Engineer: A tryptophan sits in a loop at this site, near a sheet rich in phenylalanines. The target is a bacterial DUF3859 domain-containing protein: MAKKKPDVSMHSHGLYDGWDRESKDLPNLVKITTEIETALDVEFGYILRIRNARNSKITFRIEHPPFKGPGGGIAPPFVGELYVKTNDFRFFLGDTIWAPVEDKRGEWRLITWLDGEKVADKTLTMV

The starting design is a 92-residue minibinder: MKEKEREAYFESVVANAERLYERFLKYAARHGGLDDVIPSQDYTLTAKNGKPHTLKITSRQLLRARRKGIGTEEFVRQYFEAFMEKYERSER

Structure prediction before any mutation:
Amino acid sequence: MAKKKPDVSMHSHGLYDGWDRESKDLPNLVKITTEIETALDVEFGYILRIRNARNSKITFRIEHPPFKGPGGGIAPPFVGELYVKTNDFRFFLGDTIWAPVEDKRGEWRLITWLDGEKVADKTLTMV
Amino acid sequence: MKEKEREAYFESVVANAERLYERFLKYAARHGGLDDVIPSQDYTLTAKNGKPHTLKITSRQLLRARRKGIGTEEFVRQYFEAFMEKYERSER
């Protein structure tokens, strides 16, 4: 049986409803946008649809405005990895604004790789 | 490093580690389980001699600690002390 080629598309991006700590569902899209108002608990990002890639490795990175981290330097980027669970998989990458709010304004670059190949690279601006 | 600065740095590392753990829980819940998302963060101090010293904290370490009844602050404190000792030796 011939192996189907992996396919990655951006299902949605922008503003999503807030995270419910008790929910296992992906967040719901509120508005397609690359500019989101910066306020406490605002969730933003994108959802990728990944097909024909069960057991492929996702790696990701969120580059954020240079708010301070420990020791007075720039806080480190958020990075991680996970494996694709099914041959029709949805992956949310994003963040939720936390206090202090003011230093979270600016460009947030959200990058996703699938088995080392960049498959998404989106910048959202928190205004 | 002065004692007030050291304590503020420790508190900042703990706060960032708590955020890392919360992000991990969110991603795990949405994407199929706790064992599949392994975010991490590095904390680097560079000594006067130019030598970098790095403390790495991973979501898996934090999860394992929680399963043993060890919270984020207690976990970080255990590793933070050794990390600071190495850095301070390089400062002498």

How do they meet?

Analyst: The binder's first helix runs past target Trp19 and across Phe78, Phe91 and Leu93, while a binder strand pairs with the target's at Glu81. All structures and binding outcomes here are computed, not measured.

Engineer: What do binder Ala29 to Gln and Ile38 to Thr do?

Analyst: Predicted affinity increases greatly, making this the working design. Helix residue Ala29 only grazes the target, whereas Gln hydrogen-bonds to its Trp19 and the backbone of Asp20, Arg21 and Ser23. Strand residue Thr38 keeps the backbone bond to target Glu81. The amide plausibly suits that polar loop, but neither substitution is tested alone.

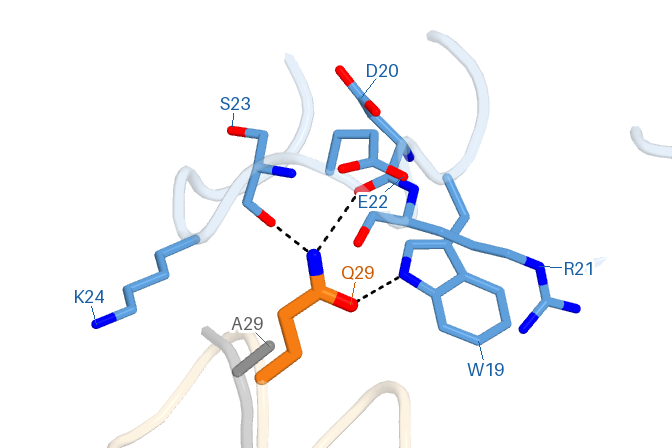
Ala29 to Gln beside target Trp19 through Lys24, with the old side chain gray, the new orange and target residues blue. Throughout, dashed lines are the polar contacts of just the one model drawn; only those that persist from model to model count as bonds in the text.

Engineer: And Leu25 to Glu, in the same helix?

Analyst: Predicted affinity decreases. Leu brushes target Trp19, and Glu brushes Trp19 and Arg21 without forming a salt bridge. Such faint contacts leave the loss unexplained.

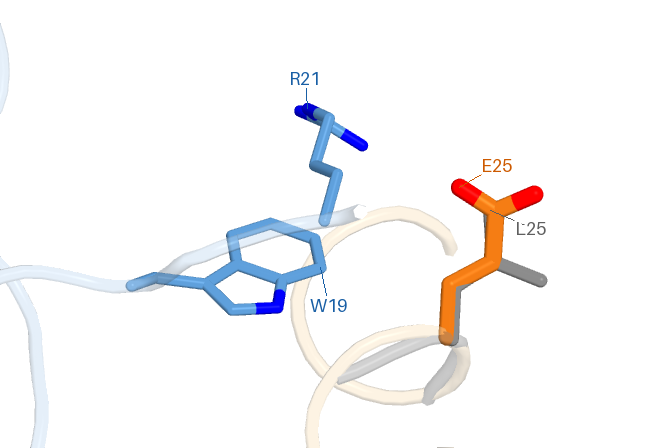
Leu25 to Glu near target Trp19 and Arg21.

Engineer: Arg19 to Thr with Gln29 to Trp?

Analyst: Predicted affinity decreases sharply, and no reliable complex emerges. In the working design, helix residue Arg19 forms a salt bridge with target Asp95, hydrogen-bonds to Thr96's backbone and rests against Trp98. Replacing both Arg19 and Gln29 leaves the blame undivided.

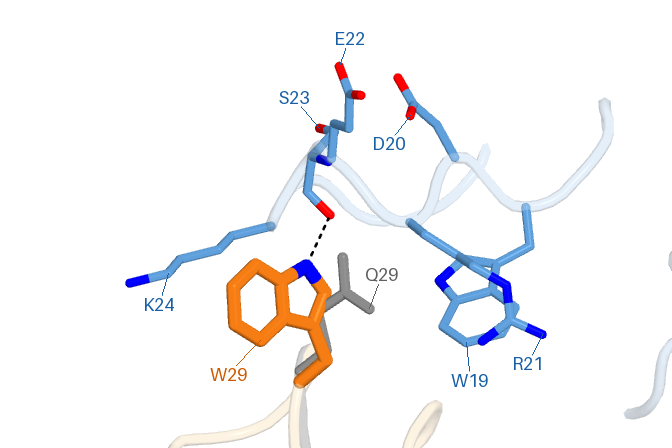
Gln29 to Trp with target Trp19 through Lys24.

Engineer: What about Gln29 to Asn with Val37 to Phe?

Analyst: There is a large decrease in predicted affinity. The shorter Asn loses the loop hydrogen bonds, touching only target Lys24. In the binder's loop, Phe37 trades target Leu82 for Phe60, and binder Ser40 loses its backbone bond to target Val79. Either substitution could be responsible.

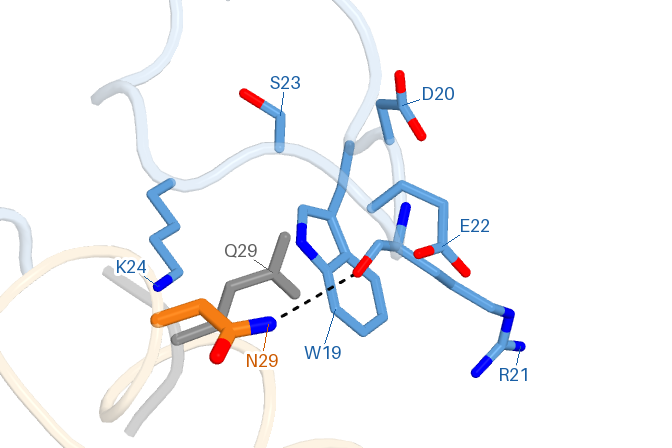
Gln29 to Asn beside target Trp19 through Lys24.

Engineer: Arg19 to Phe with Ser40 to Asp?

Analyst: Predicted affinity decreases steeply. Phe lies against target Pro70 and Trp98 but cannot make arginine's polar bonds. Asp40 loses the strand pairing with target Val79, so both helix and strand give something up.

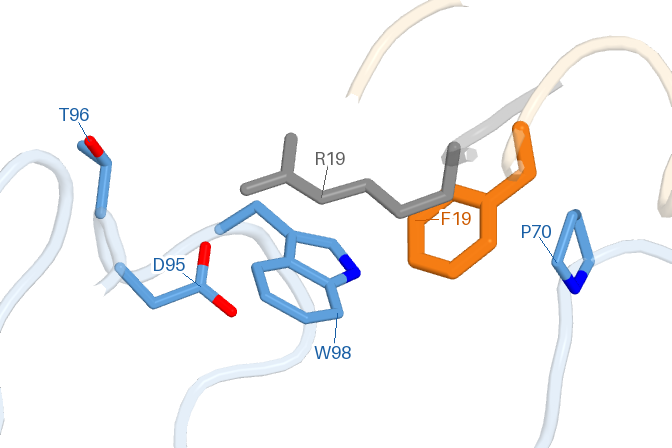
Arg19 to Phe among target Pro70, Asp95, Thr96 and Trp98.

Engineer: How does Val37 to Asn fare?

Analyst: The variant shows a large decrease in predicted affinity. Val nestles against target Leu82, while Asn merely skims Glu81, and binder Gln29 loses its bonds to target Trp19 and Asp20. A small hydrophobic side chain probably helps seat the binder here.

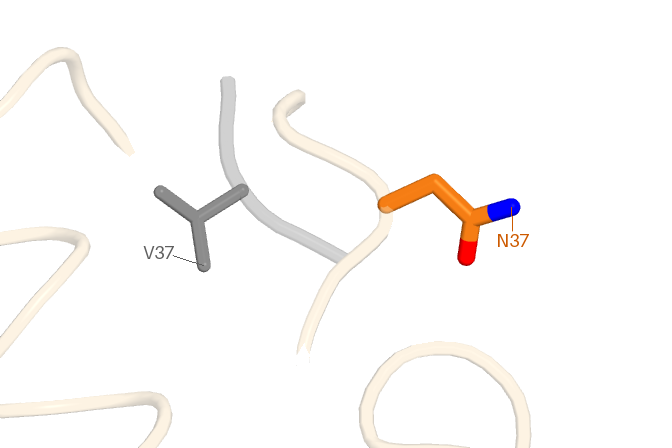
Val37 to Asn, with the old binder overlaid on the new pose and no target residue near enough to draw.

Engineer: Tyr43 to Arg, in the binder's strand?

Analyst: Predicted affinity decreases substantially. Tyr rests on target Pro76, whereas Arg finds no lasting partner. A flexible, charged chain seems a poor match for proline's nonpolar ring.

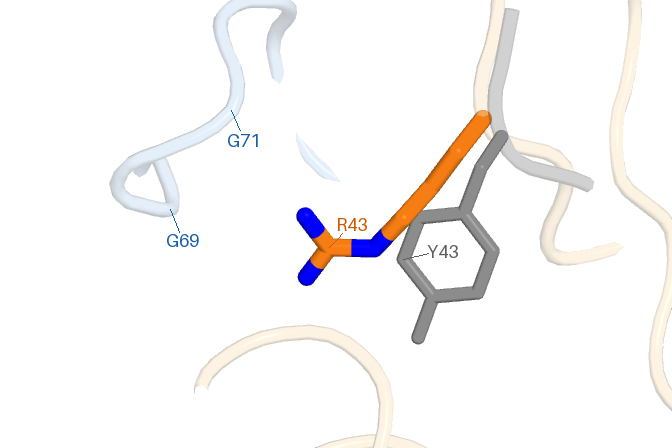
Tyr43 to Arg near target Gly69 and Gly71, with the old binder overlaid on the new pose.

Engineer: Val13 to Ala with Arg19 to Lys?

Analyst: Predicted affinity decreases greatly. Lys retains arginine's contacts, and helix position 13 has no stable target contact either way. Binder Leu20 leaves target Phe78, and Asn16 shifts from target Ala75 to Pro70. That suggests a displaced helix, without showing which substitution moves it.

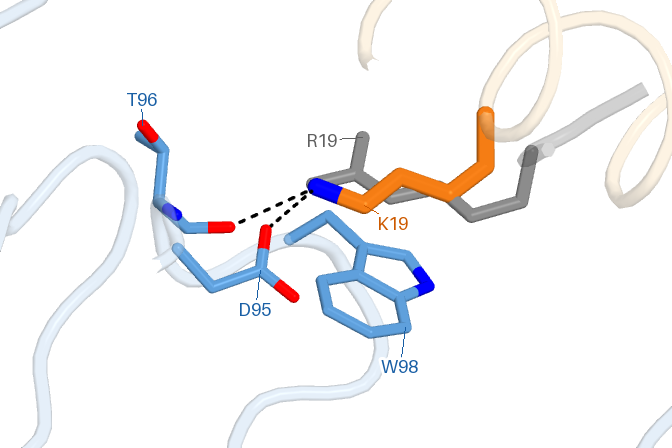
Arg19 to Lys beside target Asp95, Thr96 and Trp98.

Engineer: And Arg19 to Tyr alone?

Analyst: Predicted affinity decreases sharply, with no dependable binding arrangement. Tyr cannot form the salt bridge to target Asp95. Given the lysine variant, arginine's shape may matter alongside its charge.

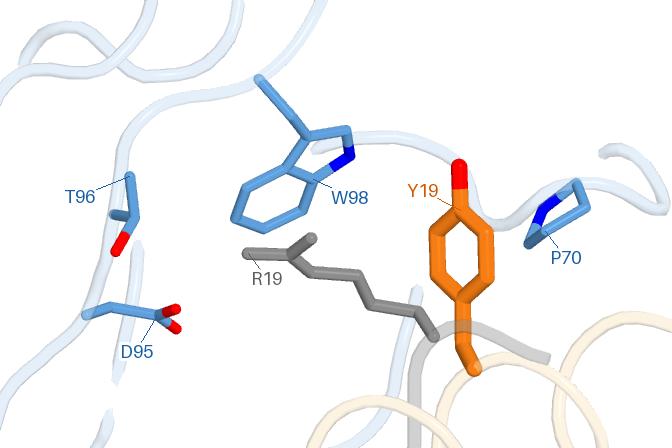
Arg19 to Tyr with target Pro70, Asp95, Thr96 and Trp98.

Engineer: Tyr43 to Leu?

Analyst: Predicted affinity decreases, though less than with Arg. Leu touches target Pro70 instead of Pro76, and binder Leu20 loses target Phe78. Hydrophobicity alone seems insufficient; a flat ring may fit Pro76 better.

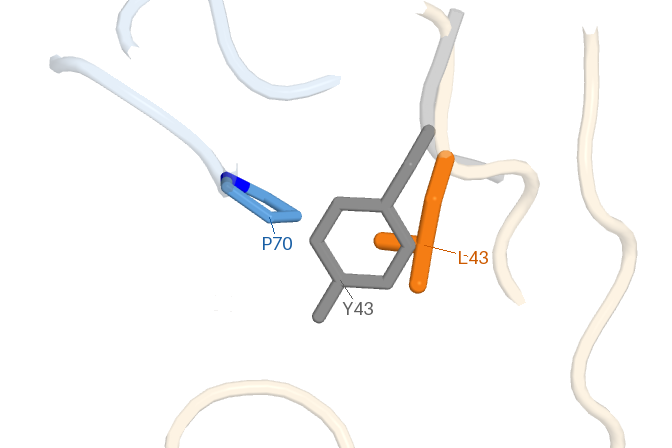
Tyr43 to Leu near target Pro70, with the old binder overlaid on the new pose.

Engineer: Asp42 to Glu with Tyr43 to Trp?

Analyst: Predicted affinity increases, and both substitutions join the working design. Trp keeps the contact with target Pro76, whose backbone gains a hydrogen bond from binder Gln41. Position 42 stays peripheral. The broader ring may help, though Glu could contribute too.

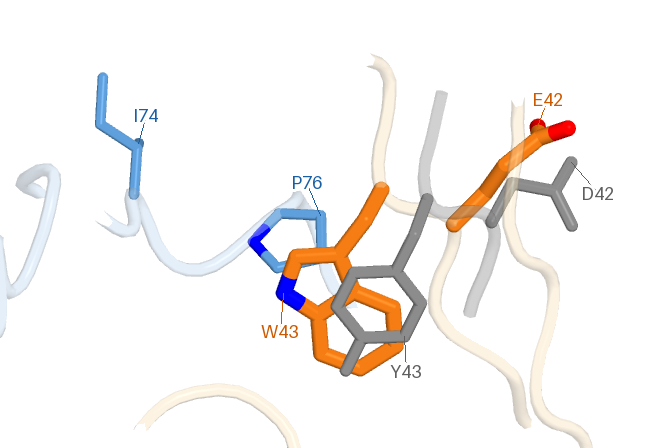
Asp42 to Glu and Tyr43 to Trp beside target Ile74 and Pro76.

Engineer: Tyr27 to Arg with His31 to Trp, in the helix?

Analyst: A large decrease in predicted affinity follows, without a trustworthy pose. Tyr27 normally covers target Phe78 and Leu93 and bonds to Gly94's backbone. His31 fits among target Leu82, Phe89, Phe91 and Phe92, bonding to Phe92's backbone. Added charge or bulk could each disrupt this hydrophobic patch.

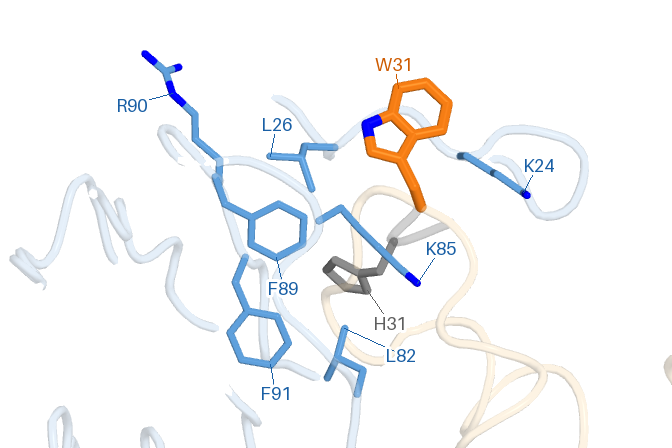
His31 to Trp with target Leu82, Phe89 and Phe91.

Engineer: Asn16 to Gln, earlier in that helix?

Analyst: Predicted affinity decreases greatly. Both amides touch target Ala75. Binder Ser12 gains target Gly69, and Asp36 stops nestling against target Lys85, but these shifts hardly explain so large a loss.

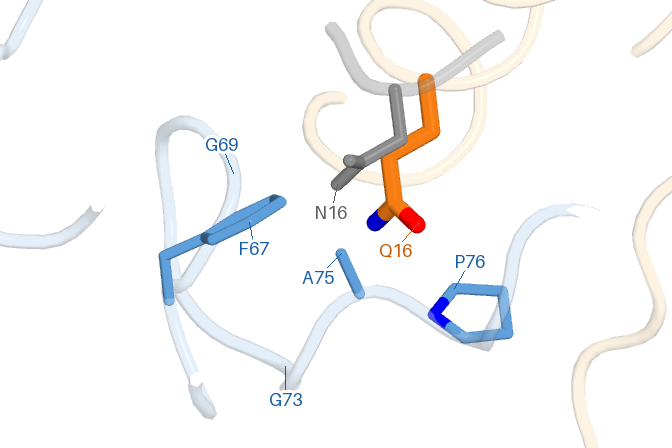
Asn16 to Gln near target Gly69, Ala75 and Pro76.

Engineer: Gln29 to Lys with Thr38 to Ser?

Analyst: Predicted affinity is essentially unchanged, so the working design stays. Lys lies along target Ser23 and Lys24 without glutamine's hydrogen bonds, and Ser keeps the backbone bond to Glu81. Those loop bonds therefore seem dispensable, at least alongside Ser38.

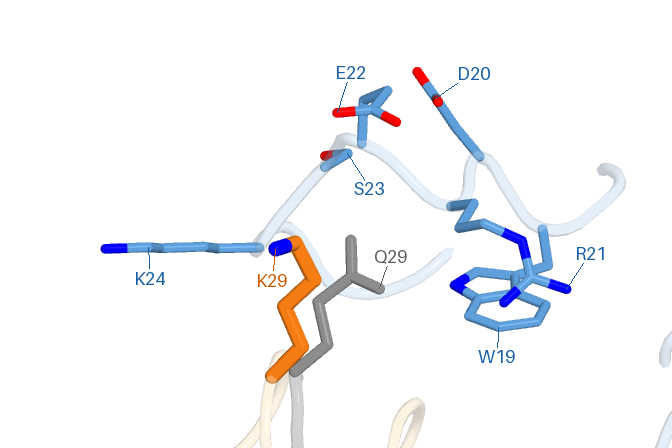
Gln29 to Lys beside target Trp19 through Lys24.

Engineer: Pro39 to Val, in the strand?

Analyst: Predicted affinity increases, and Val enters the working design. Pro touches target Phe78; Val reaches Phe60 as well, although binder Val37 loses its own contact with Phe60. A branched, strand-friendly side chain probably fills this aromatic surface better.

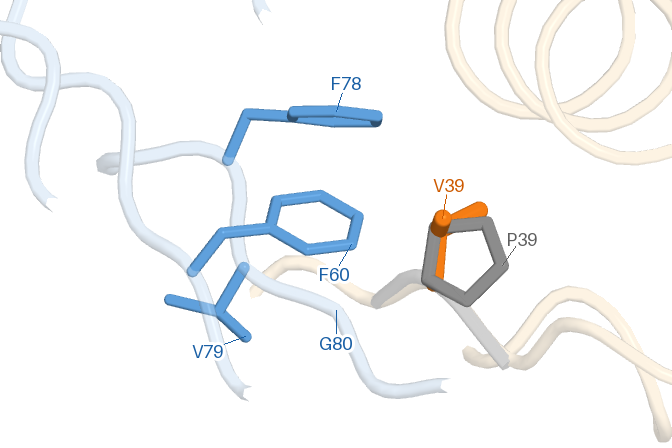
Pro39 to Val beside target Phe60 and Phe78.

Engineer: Arg19 to Val with Tyr27 to Trp?

Analyst: Predicted affinity decreases heavily. Val keeps only target Trp98. Trp27 retains target Phe60 and gains Phe91, but loses Phe78, Leu93 and the bond to Gly94. Either loss could account for the result.

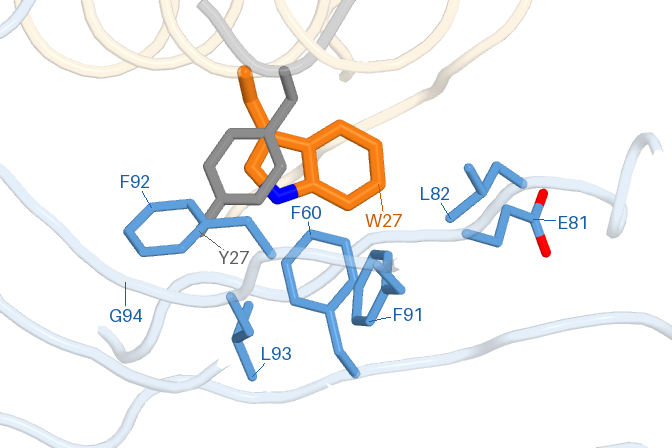
Tyr27 to Trp among target Phe60, Phe91, Leu93 and Gly94.

Engineer: Which design comes out best?

Analyst: The one carrying Gln29, Thr38, Val39, Glu42 and Trp43, with a confidently modelled interface and predicted affinity far above the start: MKEKEREAYFESVVANAERLYERFLKYAQRHGGLDDVTVSQEWTLTAKNGKPHTLKITSRQLLRARRKGIGTEEFVRQYFEAFMEKYERSER

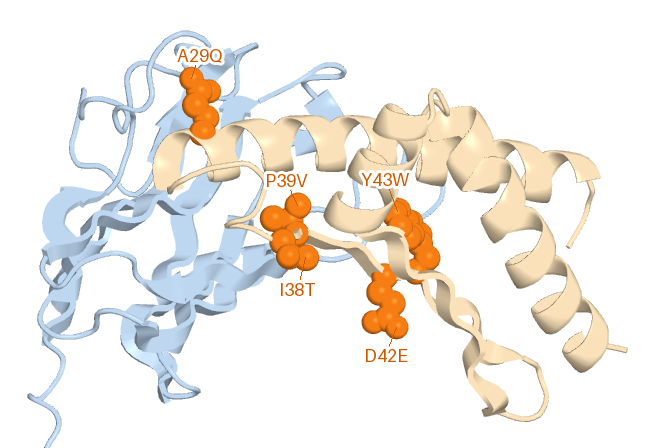
The final complex, target pale blue and binder pale orange, with side chains differing from the start as orange spheres.

Engineer: So what does this target want?

Analyst: The predictions favor a helix and a paired strand sharing its hydrophobic face. On the binder's helix, they favor Asn16, Arg19 against target Asp95 and Trp98, and Tyr27 and His31 on the aromatic patch, though those two change only in combinations. Position 29 appears to suit a long polar side chain, Gln or Lys, beside the target's Trp19 loop.

Further along the binder, they favor Val at 37 and 39 against target Leu82, Phe60 and Phe78, backbone pairing from 38 and 40 to target Glu81 and Val79, and an aromatic ring at 43 over target Pro76. They disfavor replacing Arg19, lengthening Asn16, or placing Glu at 25, Asn at 37, or Arg or Leu at 43.